# Antibody recognition of a tail assembly chaperone protein

Target, a tail assembly chaperone protein or one domain of it: MTKNLTLPSGKTATIRDGKGKDLLQAQIKAKNSEEIPYALIAELCEIEGQNLVYEDILEMDLSDVIALQAEISGKFPQSLTAKA

Starting antibody Fv: VH: QVQLQQSDAELVKPGASVKISCKASGYTFTGNAMHWAKQKPEQGLEWIGYIKTKYGSAKYNEKFKGKATLTADKSSSTAYMQLNSLTSEDSAVYFCKRGYHGHWGQGTTLTVSS VL: DIQMTQSPASLSVSVGETVTITCRASENIGNQVAWYQQKQGKSPQLLVYAAKNLADGVPSRFSGSGSGTQYSLKINSLQSEDFGSYYCQHLYTEPPTFGGGTRLEIK

A model of the two together, with the target as the first chain:
Amino acid sequence: MTKNLTLPSGKTATIRDGKGKDLLQAQIKAKNSEEIPYALIAELCEIEGQNLVYEDILEMDLSDVIALQAEISGKFPQSLTAKA
Amino acid sequence: QVQLQQSDAELVKPGASVKISCKASGYTFTGNAMHWAKQKPEQGLEWIGYIKTKYGSAKYNEKFKGKATLTADKSSSTAYMQLNSLTSEDSAVYFCKRGYHGHWGQGTTLTVSS
Amino acid sequence: DIQMTQSPASLSVSVGETVTITCRASENIGNQVAWYQQKQGKSPQLLVYAAKNLADGVPSRFSGSGSGTQYSLKINSLQSEDFGSYYCQHLYTEPPTFGGGTRLEIK
């Protein structure tokens, strides 16, 4: 299942439901545990229909990143976002 | 200035195929997927699908799987839609559009007539 | 698929009147609604995105509202250039379906 969200910048994000393999990929790609939530965003989200890599998120508007984090956190408990 | 320039109107016979082009300018072509929509005269709009212009993969409305094939050429900033096995039900104006609600092309009228 | 039921299908009104067009979604679409204007023989043009945000260059007489399953486009003080067709579209899930359209004609 995918769902679209309009970000504060006006861009459309497409967010899919994740599986355990998405968390594993985020953990593999993140340089440290603090980056896992951003790597997970990149696994689960597309911006304007295009895939993300987690480094792309470093260049995104802060308000957009916060909105994506909130949406993904709403799918999982806060303590699991860095691992999920 | 964003522009999406579509190819000219087509008149074709049933059973044929057609390839409609959509040339983009004024923005980074690979920054947005290119969407396609169908509009029959005096009727509503239908979403056909989109092509991820950066990666070349496409997503389709189930109603158009097998009918439409979406491709993109990054070197020319051009998206394409091929429509196969044409019937009179395919007669419509077809639009490309930038992303989910961005700029629209001017439309390409397809007439399928014997 | 999410159905978008747009009403009215057509409307005859005079310049200066206020018009409201509605779309009802078959399920909650989280404000992920766009509104388009299409003049005869032209392509659609975005008016409103995310239910209430005006696109760049759209006059302030246009406004969007709603939440959940019920959404509206309002045109205050209708101008002669506002006649044409209007469409809603949900952008919540795939396929992002359109409403059936509203033809706005001069009385």

The site had two parts. The light chain lay against a target strand running from Lys3 to Thr6, while the heavy chain held Glu46 and the loop from Glu48 to Asn51, and reached across to Asn4, Thr12 and Thr14. Antibody residues carry the prefix H: or L: and are numbered sequentially along each chain; target residues have no prefix. All structures and binding outcomes described here were computed, not measured.

## H:Tyr55Lys

H:Tyr55, in CDR-H2, rested against Asn51. Replacing it with lysine left predicted affinity essentially unchanged, and the starting design remained the current lead. The lysine only grazed Asn51, suggesting that the ring's contact had contributed little.

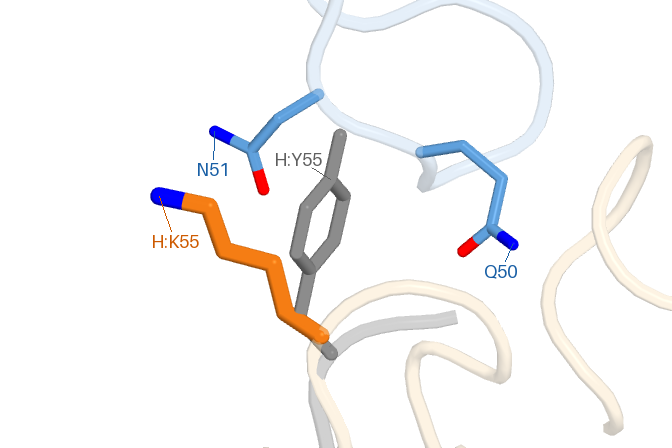
H:Tyr55Lys beside Gln50 and Asn51, with the old side chain gray, the new one orange and target residues blue. Dashes in these pictures mark polar contacts in a single prediction; the discussion ignores those that don't recur across predictions.

## H:Tyr100Asn

In CDR-H3, H:Tyr100 lay against Asn4 and Thr12 and hydrogen-bonded to Thr14. The asparagine mutant had lower predicted affinity and was set aside. It could not be placed reliably on the target, but a short amide probably could not span these residues as the ring had.

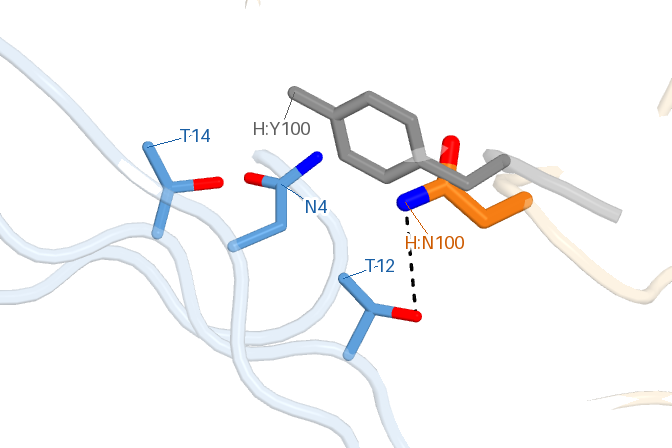
H:Tyr100Asn with Asn4, Thr12 and Thr14.

## L:Leu91Ile

L:Leu91, in CDR-L3, made a backbone hydrogen bond to Asn4. Predicted affinity was higher with isoleucine, and this mutant became the current lead. The bond persisted while the heavy chain's contacts shifted: H:Tyr100 gained a hydrogen bond to Asn4 and H:His101 met Thr6, though some contacts with Gly49, Gln50 and Asn51 disappeared. The β-branched side chain may have settled the loop differently, but its own contacts did not explain the gain.

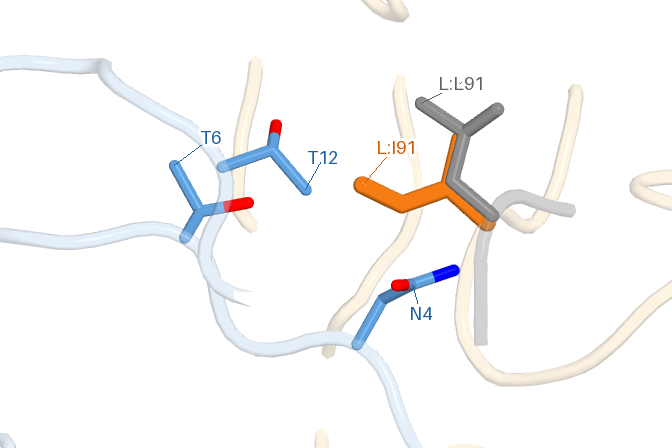
L:Leu91Ile near Asn4, Thr6 and Thr12.

## H:Gly31Glu + H:Asn32Tyr

In CDR-H1, H:Gly31 scarcely reached Glu48 and Gln50, and H:Asn32 hydrogen-bonded to Glu48. The double mutant took over as the current lead, with higher predicted affinity. H:Glu31 formed a salt bridge with Lys11, H:Tyr32 leaned on Glu48, and H:Tyr100 gained a backbone hydrogen bond to Glu48. Charge pairing and broader packing could each have helped, but neither mutation was tested alone.

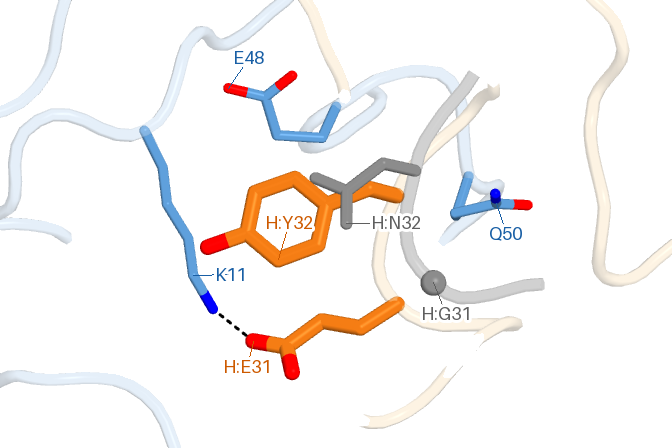
H:Gly31Glu + H:Asn32Tyr with Lys11, Glu48 and Gln50.

## H:Gly99Pro + L:Tyr92Val

H:Gly99 made only glancing contact with Glu48. L:Tyr92 packed against and hydrogen-bonded to Lys3, and paired its backbone with that of Asn4. Predicted affinity was much lower for this mutant, which was dropped. Valine kept the backbone pairing but lost Lys3. Proline pressed against Glu48, and H:Tyr100 lost its backbone bond there. Either a stiffened CDR-H3 or the missing aromatic ring could have been responsible.

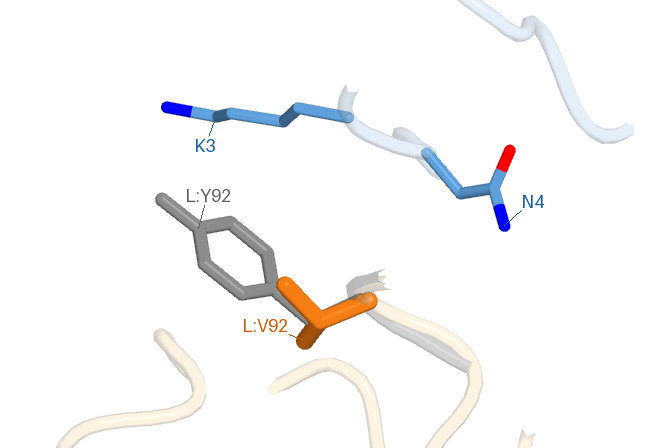
L:Tyr92Val beside Lys3 and Asn4.

## H:Tyr100Lys

In the current lead, H:Tyr100 covered Asn4 and Thr12 and made its backbone bond to Glu48. Lysine gave far lower predicted affinity and was not kept. No dependable binding geometry emerged. Considered with the asparagine mutant, this suggested a need for a flat packing surface, which a long, flexible cation could not supply.

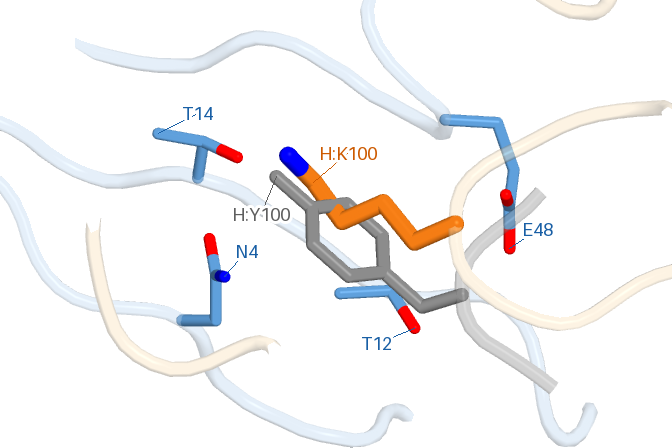
H:Tyr100Lys with Asn4, Thr12, Thr14 and Glu48.

## L:Gln32Tyr

L:Gln32, in CDR-L1, touched Leu5 and hydrogen-bonded to both the backbone and side chain of Thr6. With tyrosine here, predicted affinity was much lower, so the current lead stood. The ring lay across Asn4, Leu5 and Thr6 but made neither bond. An amide can donate and accept hydrogen bonds at once, and extra packing apparently could not replace that.

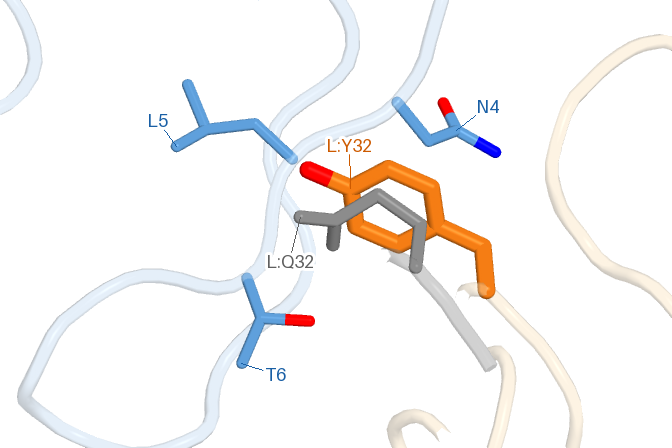
L:Gln32Tyr against Asn4, Leu5 and Thr6.

## H:Tyr32Ser + H:Tyr100Trp

Both tyrosines contacted Glu48, H:Tyr32 by packing and H:Tyr100 through its backbone; the latter also covered Asn4 and Thr12. Changing them together led to lower predicted affinity, and neither mutation was retained. Tryptophan still covered Asn4 and Thr12, but serine hardly reached Glu48, and the backbone bond and the Lys11 salt bridge were gone. A looser hold on the loop was a plausible cause, attributable to either change.

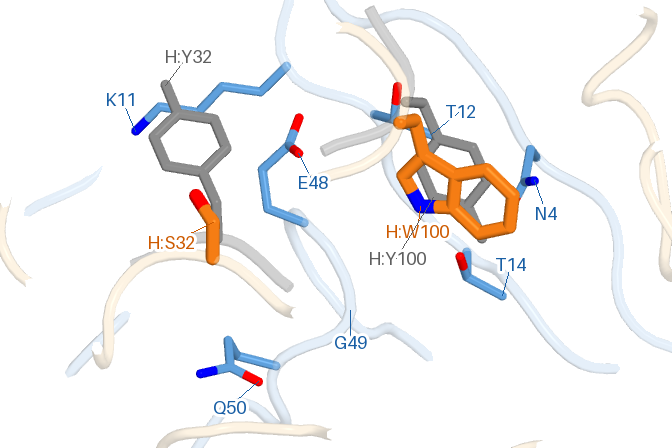
H:Tyr32Ser + H:Tyr100Trp with target residues including Asn4, Lys11, Thr12 and Glu48.

## H:Thr30Tyr + H:Lys52Tyr

H:Thr30 made a backbone hydrogen bond to Gln50. H:Lys52 formed a salt bridge with Glu46 and also contacted Gly49 and Asn51. The mutant was discarded with far lower predicted affinity. Its position on the target was too uncertain to read contacts from, although removing the charge opposite Glu46 and crowding the loop with rings were both possible causes.

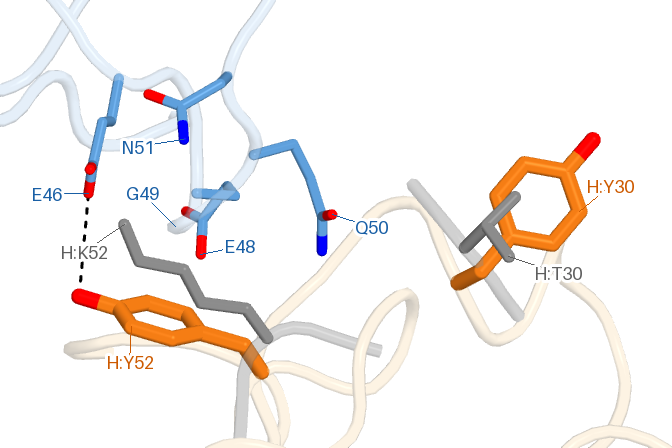
H:Thr30Tyr + H:Lys52Tyr near Glu46 and the loop from Glu48 to Asn51.

## H:Tyr55Lys + L:Pro96Leu

H:Tyr55 still rested on Asn51, whereas L:Pro96 had no consistent target contact. Together these mutations gave higher predicted affinity and a new current lead. Lysine just brushed Asn51 and leucine just brushed Asn4, but H:Tyr100 now hydrogen-bonded to Thr14 and packed against Glu48. The benefit was probably indirect. The earlier neutral result for H:Tyr55Lys pointed toward the leucine, although that test used a different background.

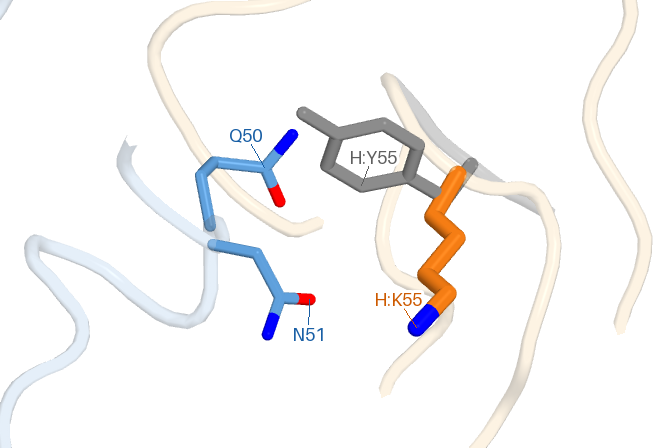
H:Tyr55Lys beside Gln50 and Asn51.

## L:Glu94Asp

L:Glu94 had no lasting contact with the target. Shortening it to aspartate made no appreciable difference to predicted affinity, and the current lead stayed. Aspartate likewise made no regular contact, consistent with a position outside the interface. Elsewhere, H:His101 traded its packing on Thr6 for a hydrogen bond to Thr12.

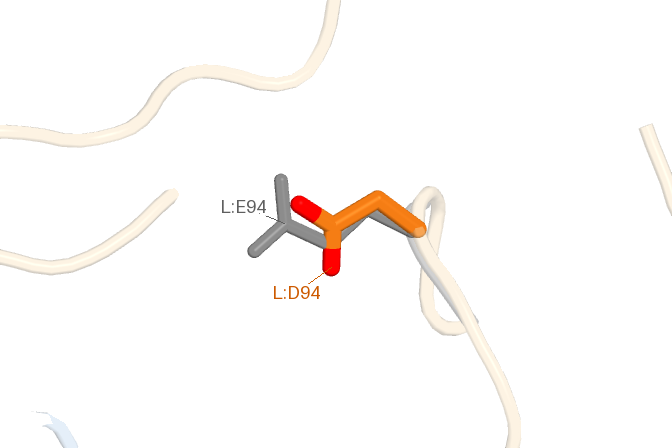
L:Glu94Asp, with no target residue close enough to be drawn.

## H:Thr53Leu + H:His101Arg

H:Thr53 hydrogen-bonded to Gln50 through both backbone and side chain, and H:His101 sat against Thr6. Predicted affinity was lower, and the pair was not carried forward. Leucine kept only the backbone bond, while arginine left Thr6 to bond with Thr12 and the Gly10 backbone. These new bonds may not have repaid the lost hydroxyl and the cost of ordering a long side chain.

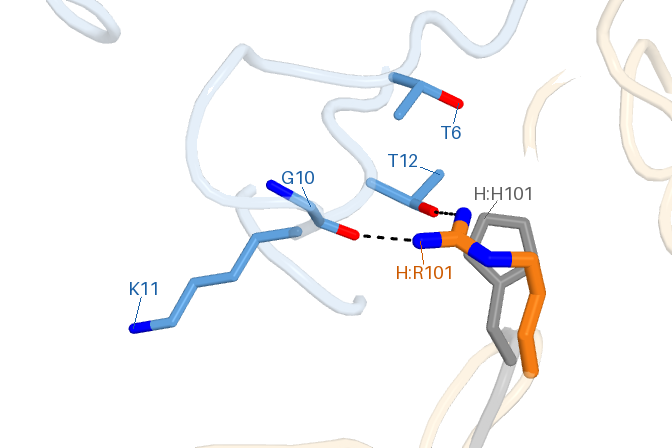
H:His101Arg with Thr6, Gly10, Lys11 and Thr12.

## H:Ala33Phe + H:Lys55Tyr

The backbone of H:Ala33 hydrogen-bonded to the Glu48 backbone and to Gln50, while H:Lys55 lay at the fringe of Asn51. Much lower predicted affinity ruled this mutant out, and no trustworthy complex was obtained. Since earlier leads had accommodated H:Tyr55, phenylalanine was the likelier cause, perhaps by obstructing the close approach of the two backbones.

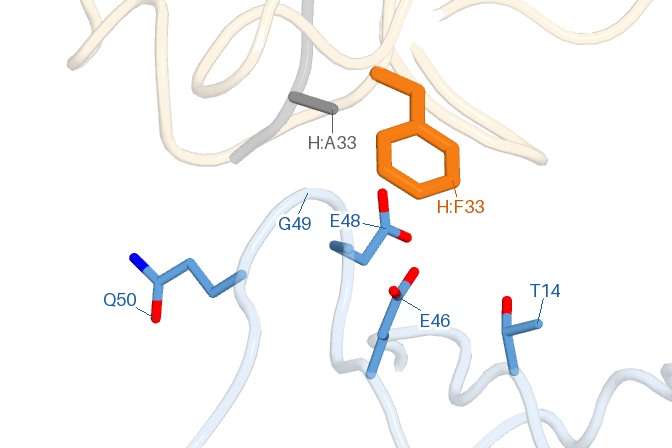
H:Ala33Phe near Thr14, Glu46, Glu48, Gly49 and Gln50.

## H:Glu31Arg + L:Tyr49Phe

H:Glu31 paired with Lys11, and the framework residue L:Tyr49 lay on Thr6 and Gly10. This mutant had lower predicted affinity and did not displace the current lead. Phenylalanine preserved the packing. Arginine lost the salt bridge and only skimmed residues from Ile47 to Asp56, and H:Thr30 lost its bond to Gln50. A bulky cation near Lys11 may have been unfavorable, though its effect was not isolated.

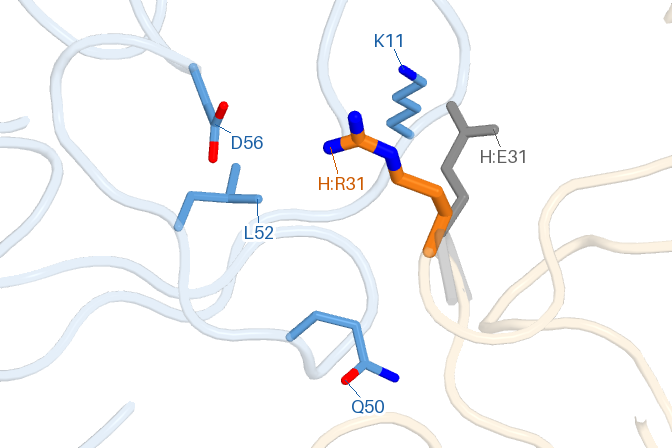
H:Glu31Arg with Lys11, Gln50, Leu52 and Asp56.

## H:Glu31Asp

Aspartate was also substituted for H:Glu31, the partner of Lys11. Predicted affinity stayed about level, and glutamate was retained. The shorter acid made no salt bridge and only light contact with Ile47, Glu48 and Gln50. The bridge itself therefore seemed dispensable, at least while the negative charge remained.

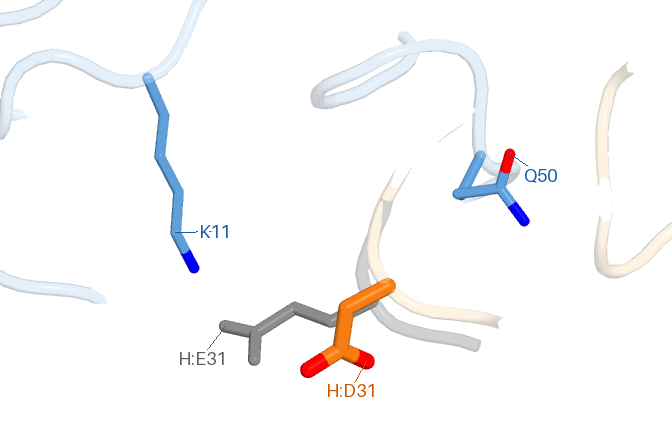
H:Glu31Asp near Lys11 and Gln50.

## L:Gln32Phe

L:Gln32 still touched Leu5 and held Thr6 by backbone and side chain. For the phenylalanine mutant, predicted affinity was far lower, and the current lead was kept. The ring met Asn4 and Leu5 but could not hydrogen-bond to Thr6, and H:Tyr100 lost its contacts with Asn4 and Thr14. As with tyrosine, the missing polar bonds were the likely cause.

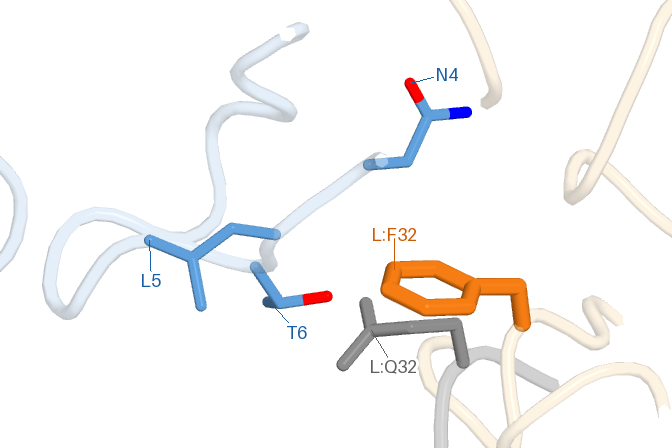
L:Gln32Phe beside Asn4, Leu5 and Thr6.

## What the target wanted from a binder

The best design overall: VH: QVQLQQSDAELVKPGASVKISCKASGYTFTEYAMHWAKQKPEQGLEWIGYIKTKKGSAKYNEKFKGKATLTADKSSSTAYMQLNSLTSEDSAVYFCKRGYHGHWGQGTTLTVSS VL: DIQMTQSPASLSVSVGETVTITCRASENIGNQVAWYQQKQGKSPQLLVYAAKNLADGVPSRFSGSGSGTQYSLKINSLQSEDFGSYYCQHIYTEPLTFGGGTRLEIK

It carried H:Gly31Glu + H:Asn32Tyr + H:Tyr55Lys + L:Leu91Ile + L:Pro96Leu. Its predicted affinity was much higher than that of the starting design, with moderate confidence in the modelled interface.

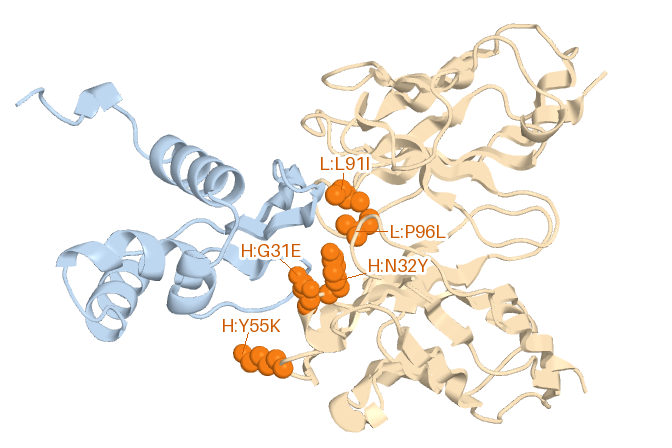
The whole final complex, with the target pale blue, the antibody pale orange and side chains that differ from the start as orange spheres.

The clearest predicted preferences were for glutamine at L:32, hydrogen-bonding to Thr6, and tyrosine at H:100, spanning Asn4, Thr12, Thr14 and Glu48. Isoleucine was favored over leucine at L:91, beside Asn4 and Thr12.

On the weaker evidence of paired mutations, the predictions favored a small residue at H:33 for backbone pairing with Glu48, lysine at H:52 opposite Glu46, and threonine at H:53 for Gln50. They also favored tyrosines at H:32 and L:92, against Glu48 and Lys3, and leucine at L:96. Either acid served at H:31, and the changes tried singly at H:55 and L:94 mattered little.

The predictions argued most directly against aromatic rings at L:32 and against asparagine or lysine at H:100. More tentatively, they disfavored added bulk at H:33, loss of the positive charge at H:52, proline at H:99 and arginine at H:31.